# Fitting a nanobody to the helical face of an acylphosphatase

The site considered here, on a bacterial acylphosphatase, mixes oily and charged groups at close quarters. Two helices display leucines and aromatic rings among arginines and carboxylates, while nearby loops expose backbone. A binder has to cover the nonpolar surface and also compensate the polar groups that it takes out of water.

Target sequence: MQSNESRRCSVSDARLHAVVHGVVQGVNFRYFTVRLAQRLNLTGWVRNLGYDKVETVAEGPRDALNAFLEELRIGPSSARVTRVDVEWQKPTHEFSDFRVTYEEW

Starting nanobody: EVQLVESGGGLVQPGRSLTLSCAASGFSVSTFLMGWYRQAPGKQRELVAAIFRRTTYYADSVKGRFTISRDNAKNSIYLQMNSLRPEDTALYYCAADDLDNPDTEYWGQGTQVTVSS

Computed backbone of the complex, before any changes:
Amino acid sequence: MQSNESRRCSVSDARLHAVVHGVVQGVNFRYFTVRLAQRLNLTGWVRNLGYDKVETVAEGPRDALNAFLEELRIGPSSARVTRVDVEWQKPTHEFSDFRVTYEEW
Amino acid sequence: EVQLVESGGGLVQPGRSLTLSCAASGFSVSTFLMGWYRQAPGKQRELVAAIFRRTTYYADSVKGRFTISRDNAKNSIYLQMNSLRPEDTALYYCAADDLDNPDTEYWGQGTQVTVSS
Repeated sequence: MQSNESRRCSVSDARLHAVVHGVVQGVNFRYFTVRLAQRLNLTGWVRNLGYDKVETVAEGPRDALNAFLEELRIGPSSARVTRVDVEWQKPTHEFSDFRVTYEEW
Repeated sequence: EVQLVESGGGLVQPGRSLTLSCAASGFSVSTFLMGWYRQAPGKQRELVAAIFRRTTYYADSVKGRFTISRDNAKNSIYLQMNSLRPEDTALYYCAADDLDNPDTEYWGQGTQVTVSS
């Protein structure tokens, strides 16, 4: 399993962990994030965190992740983003799609 | 009614250039996530380039050779394809998403690009 995935994607792939702060829940932020990621061929997840944050982990080409991050700093039209905490990580290639992680109970 | 109509495909020799056009109706290209995708026979559809607000993205395989652009007055996006290679041969699709509204994914019918001697 590891060898084929490593050979295909490892050169340009990265992993982004971001926490978006602000008026970011109840404004379609998770939908915005999923569709943006899917169009950019990113894998990972997005979720609400508390009542004032959205958390996402995304993997894919670094240039796609940079575009993704720049759009998260703005968000959908009803959102008000005040801060984005960013951590770049080594990709794990554990994701096959990009989805909302809802009900993490 | 939303429509996306691609044009500009054709048969060209390696090293030549083509410009693809995608004319949109039913929405403004300035407010949607717009993209070019391609699908070669037997392969999965892949993103080529995307534009949303002021951000552009290019797949590594086309970076430096292809340019996406948007003309709001003509409500259109373009893909300038330079230094074409046989591996660029594919059916090219225009796609649009309204990221503020769920379930707003639109695709054109595609325009064929064939790069061959």

All structures and outcomes here are computed, so experiments might show something different. Residues are numbered sequentially along each chain, without an antibody numbering scheme.

At the start, the binder's CDR2 loop lies along the target helix bearing D63 and E71. CDR3 meets the helix bearing R35 and R39 and reaches the loop at S77. Each variant is compared with the reference, the best design so far.

## 1. Y57L+D100E

Y57L+D100E is predicted to bind far better than the starting design. In CDR2, leucine covers the same target residues as tyrosine: L40, D63 and A64. In CDR3, glutamate keeps the hydrogen bonds to target N28 and S77 and now rests against P76.

The extra methylene may let the carboxylate sit more comfortably in this loop, though the mutations are not tested separately. Both are carried forward.

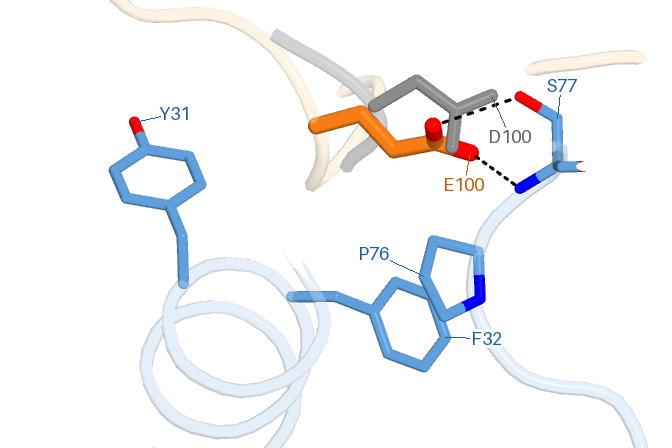
D100E, with the old side chain in gray, the new one in orange and target Y31, F32, P76 and S77 in blue. The close-ups each come from a single predicted structure, whose polar contacts are dashed; the discussion ignores those that don't recur across predictions.

## 2. F52H+R53K

Predicted affinity falls sharply with F52H+R53K, and the reference stands. Binder R53, in CDR2, forms a salt bridge with target E71, lies against I74 and hydrogen-bonds to the backbone of E71 and G75. Lysine only grazes I74, perhaps because its amine cannot span these partners as a broad guanidinium can. Histidine at 52 gains a hydrogen bond to target E71 but gives up the contact with F32, so either mutation could contribute.

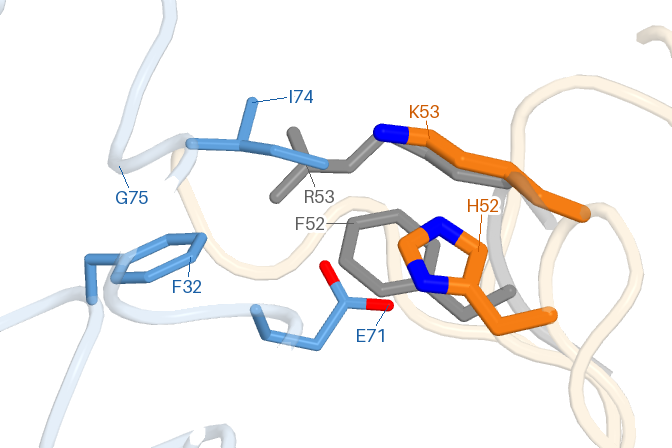
F52H+R53K beside target F32, E71, I74 and G75.

## 3. L33F

L33F is predicted to stabilize the complex. In the reference, this CDR1 leucine contacts only target R39, whereas phenylalanine also reaches L36 and L40. The larger ring probably buries more of the hydrophobic patch on that helix. Framework L47 of the binder also regains its contact with target L40. This variant becomes the reference.

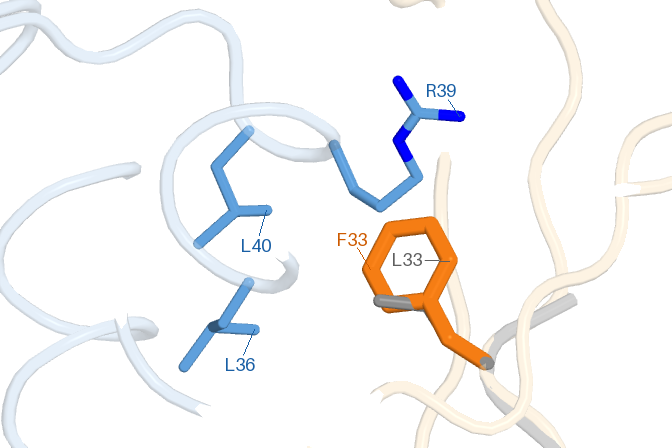
L33F with target L36, R39 and L40.

## 4. R53M+R54L

R53M+R54L is predicted to diminish binding greatly and is discarded. Methionine at 53 preserves the contact with target I74, but offers neither a charge for E71 nor side-chain donors for the backbone. Binder R54 has no lasting partner, and its replacement merely brushes target E71. The lost polar bonds at 53 are therefore the likelier cause.

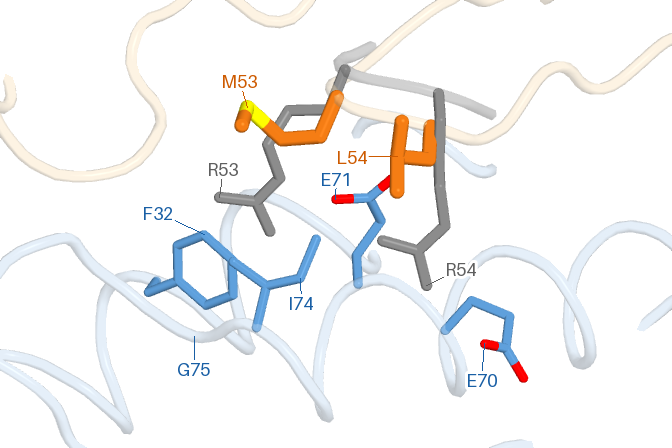
R53M+R54L near target F32, E70, E71, I74 and G75.

## 5. N101K

With N101K, predicted affinity is essentially unchanged. This CDR3 residue hydrogen-bonds to target Y31 through its own backbone, which lysine can do as well as asparagine. The side chain appears to matter little in this exchange, and the reference keeps N101.

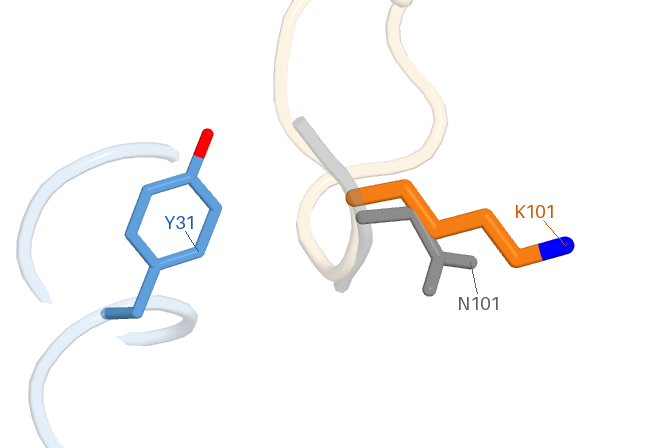
N101K next to target Y31.

## 6. R53K+N101S

R53K+N101S is a much poorer predicted binder and is not kept. Serine maintains the backbone bond to target Y31. Lysine at 53 again loses the salt bridge and hydrogen bonds, leaving only faint contact with target E71 and I74. Since position 101 tolerates lysine and keeps its bond here, suspicion falls on R53K: positive charge alone seems insufficient.

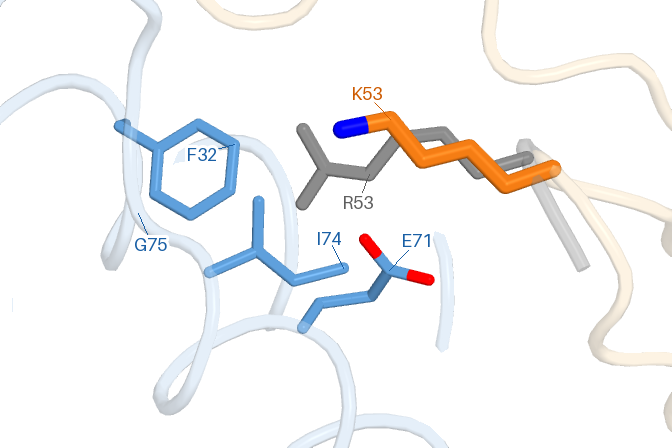
R53K among target F32, E71, I74 and G75.

## 7. L99Y+P102E

L99Y+P102E is predicted to destabilize the complex severely, so the reference stays. Binder L99 nestles among target F32, R35 and L36, while P102 just skims Y31. The variant cannot be placed reliably on the target, leaving no new contacts to interpret. Tyrosine may be too bulky for the leucine's niche, or removing proline may loosen CDR3.

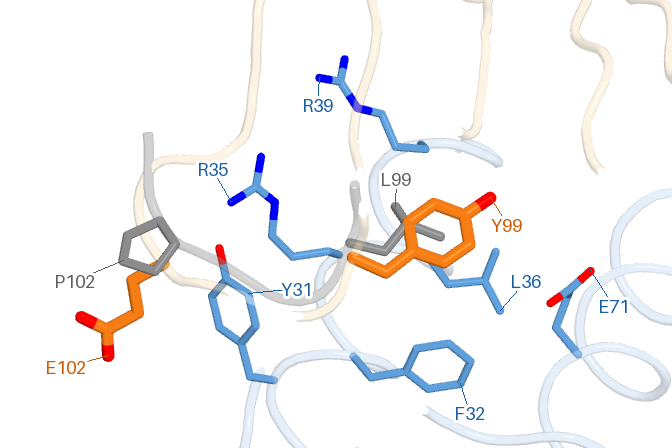
L99Y+P102E with target Y31, F32, R35, L36, R39 and E71.

## 8. L99W+P102T

The variant L99W+P102T is predicted to bind far worse and is dropped. Its bound arrangement is also too uncertain to read. Tryptophan could crowd the space that leucine occupies against the target helix. However, both aromatic replacements come with the loss of binder P102, so crowding cannot be separated from a change in loop shape.

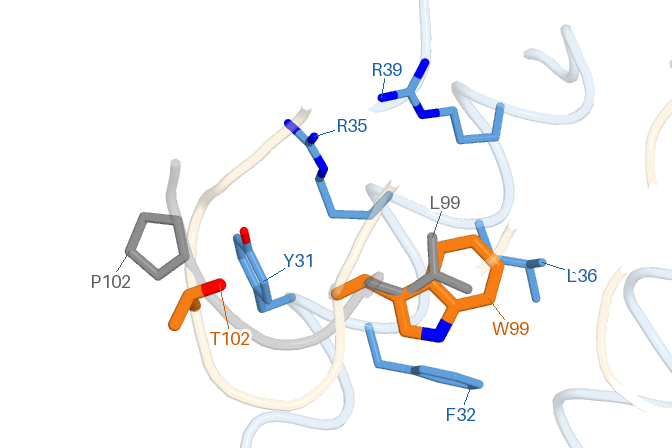
L99W+P102T with target Y31, F32, R35, L36 and R39.

## 9. E100R+N101D

E100R+N101D brings a steep fall in predicted affinity. Arginine at 100 abandons the glutamate's contacts with target N28, P76 and S77, turning to I74 and the backbone of G75. Aspartate at 101 loses the bond to target Y31. The binder shifts, and its F33 leaves target L36 and L40.

Rearranging the charges of CDR3 seems to disturb the fit well beyond the mutated residues. Neither mutation is retained.

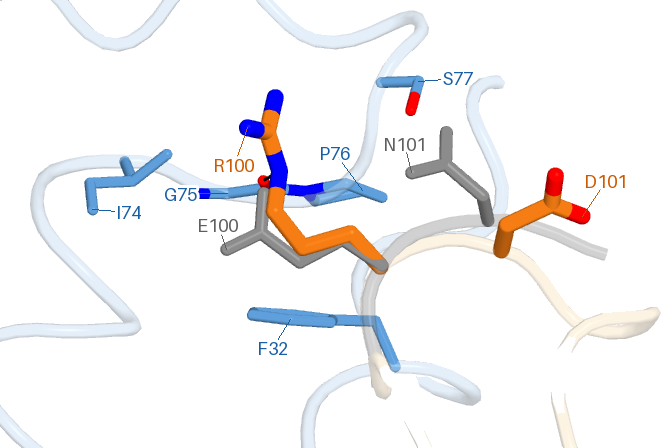
E100R+N101D, with the old binder laid onto the new pose, near target F32, I74, G75, P76 and S77.

## 10. E100M

E100M is predicted to diminish binding. Methionine lies against target N28, F32 and P76, but the hydrogen bonds to N28 and S77 disappear. This single mutation suggests that nonpolar contact does not repay the loss of a carboxylate, which is a good acceptor for a serine hydroxyl and a backbone amide. The reference keeps E100.

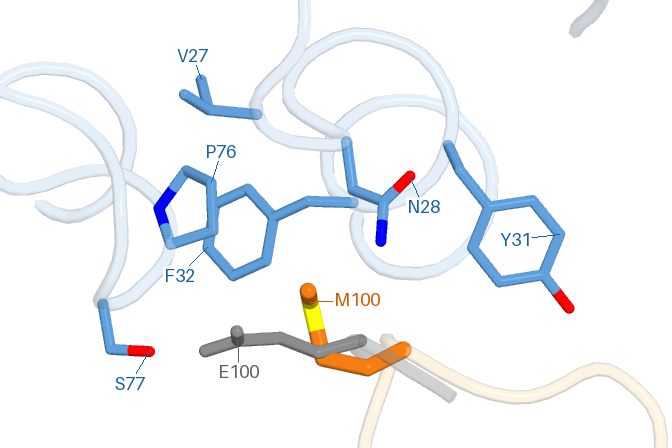
E100M amid target V27, N28, Y31, F32, P76 and S77.

## 11. D97G+L99I

D97G+L99I is predicted to destabilize the complex greatly and is set aside. Binder D97 forms salt bridges with target R35 and R39, and glycine removes them. Isoleucine at 99 keeps all of the leucine's partners, adding contact with target R39 and a backbone hydrogen bond to R35. The missing carboxylate is the more plausible cause, possibly compounded by glycine's flexibility.

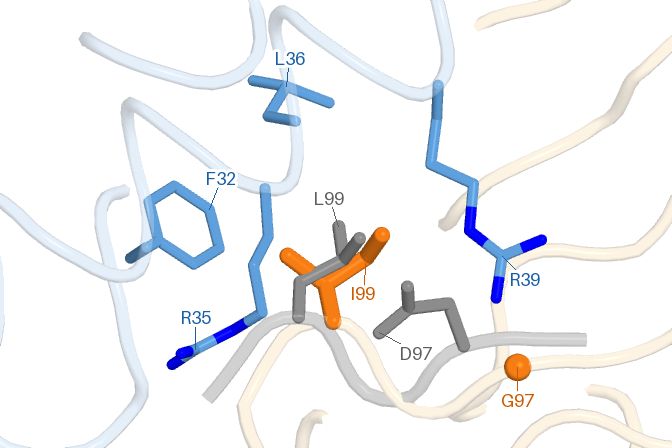
D97G+L99I facing target F32, R35, L36 and R39.

## 12. T56I+L57Y

T56I+L57Y is predicted to boost binding and becomes the reference. Leucine at 57 by now touches only target D63 and A64, and the restored tyrosine extends to L40 as well. Position 56 makes no stable contact as either residue, although the neighboring binder T55 now leans on target E71.

The ring's wider coverage may explain the gain, but an indirect effect of isoleucine is also possible. The result hints that D100E drives the improvement in variant 1.

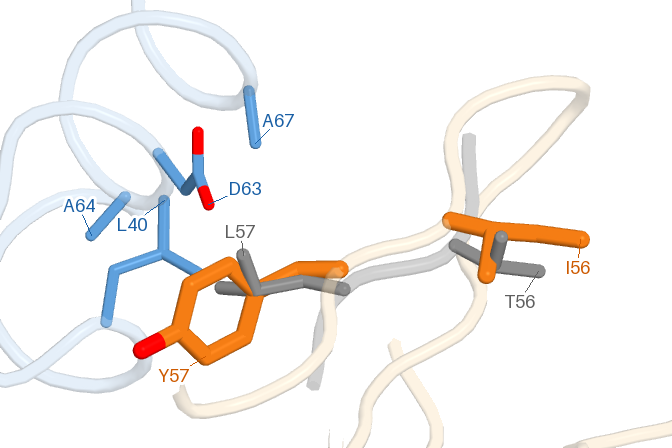
T56I+L57Y alongside target L40, D63, A64 and A67.

## 13. F33Q+Y58K

F33Q+Y58K yields a far poorer predicted binder, leaving the reference in place. Glutamine at 33 still reaches target R39 but no longer covers L36 or L40, and its polar amide is an unlikely partner for leucines. Position 58 loses only a marginal contact with target D63, so removal of the ring at 33 probably matters more.

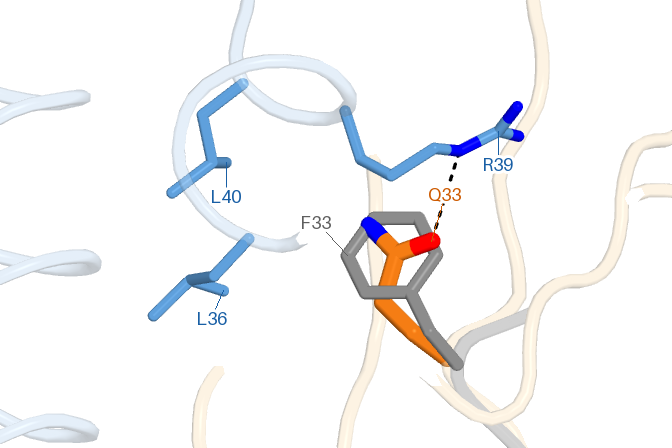
F33Q with target L36, R39 and L40.

## 14. Y57R

With Y57R, predicted affinity falls a long way, and tyrosine stays. The local contacts do not explain this: arginine lies against target L40, A64 and A67 and even forms a salt bridge with D63.

The cost may arise elsewhere, since binder F33 loses target L36 and L40, and binder Y37 trades its bond to the backbone of R39 for one to the side chain. A new ion pair must also pay for shedding water, so it need not be a net gain.

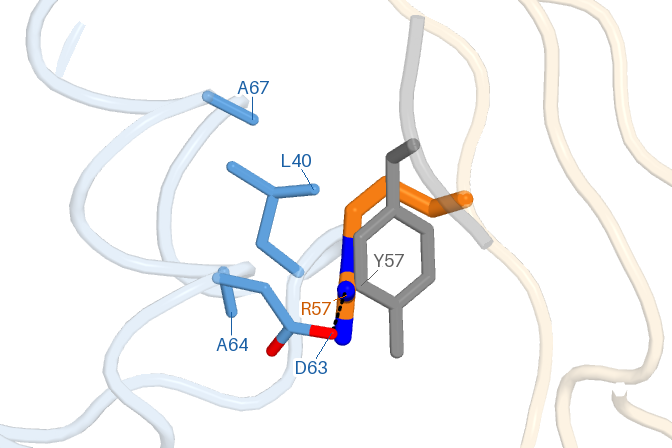
Y57R alongside target L40, D63, A64 and A67.

## 15. F33G+E100D

F33G+E100D is predicted to bind much worse and is rejected. Glycine leaves position 33 without a lasting contact. Binder F52 moves from target F32 to L36 and L40, as though filling the vacancy, and binder T55 loses its hold on E71.

Aspartate at 100 retains the contacts with target P76 and S77, though not the bond to N28. The missing ring looks like the larger disturbance, but the shorter acid may share the blame.

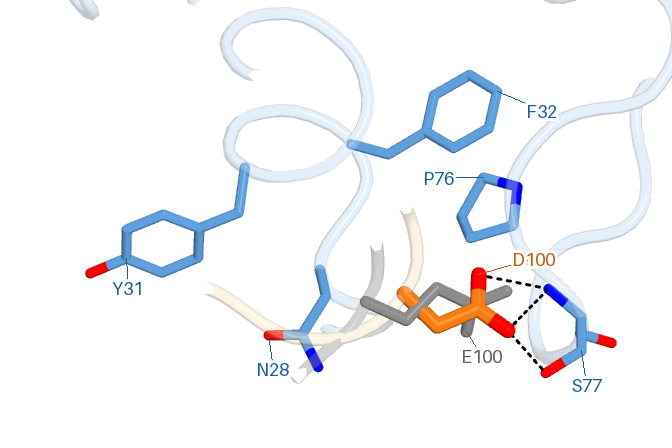
E100D near target N28, Y31, F32, P76 and S77.

## 16. F33D+E100H

F33D+E100H is predicted to destabilize the complex strongly, and the reference is unchanged. Aspartate at 33 gives up the ring's packing and places a negative charge near target E71. Histidine at 100 touches target F32 and P76 but lacks the hydrogen bonds to N28 and S77. Repulsion, lost packing and lost polar bonds could all contribute.

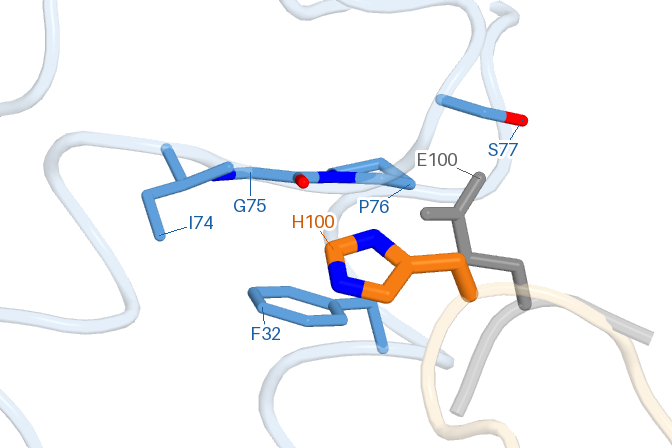
E100H, with the old binder laid onto the new pose, beside target F32, I74, G75, P76 and S77.

## The resulting design

The best design is variant 12, which differs from the start by L33F+T56I+D100E. It is predicted to bind far better than the starting nanobody, and its interface is modelled with confidence.

Final sequence: EVQLVESGGGLVQPGRSLTLSCAASGFSVSTFFMGWYRQAPGKQRELVAAIFRRTIYYADSVKGRFTISRDNAKNSIYLQMNSLRPEDTALYYCAADDLENPDTEYWGQGTQVTVSS

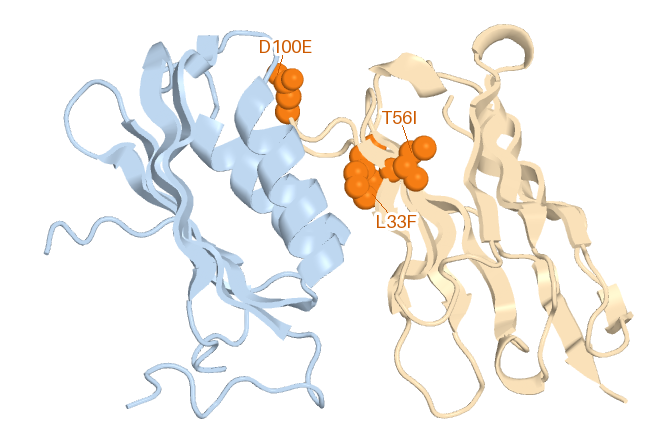
The whole final complex, with the target in pale blue, the binder in pale orange and the side chains that differ from the start as orange spheres.

## What this target wants from a binder

The predictions favor a hydrophobic center built from well-sized side chains. Phenylalanine at binder position 33 covers target L36, R39 and L40, and tyrosine at 57 spans L40, D63 and A64. Binder F52 and an aliphatic residue such as leucine at 99 meet target F32, although these positions are only tested in pairs of mutations.

Around that center, they favor specific polar partners: arginine at 53 for target E71 and the nearby backbone, aspartate at 97 for target R35 and R39, and glutamate at 100 for the target's P76 and S77. Binder position 101 bonds through its backbone and appears more permissive.

The predictions argue against small or polar residues at 33, lysine or methionine at 53, arginine at 57, and removing the acids at 97 or 100. Large aromatics at 99 combined with loss of the proline at 102 are also best avoided. Any new contact should be weighed against those it displaces across the rest of the interface.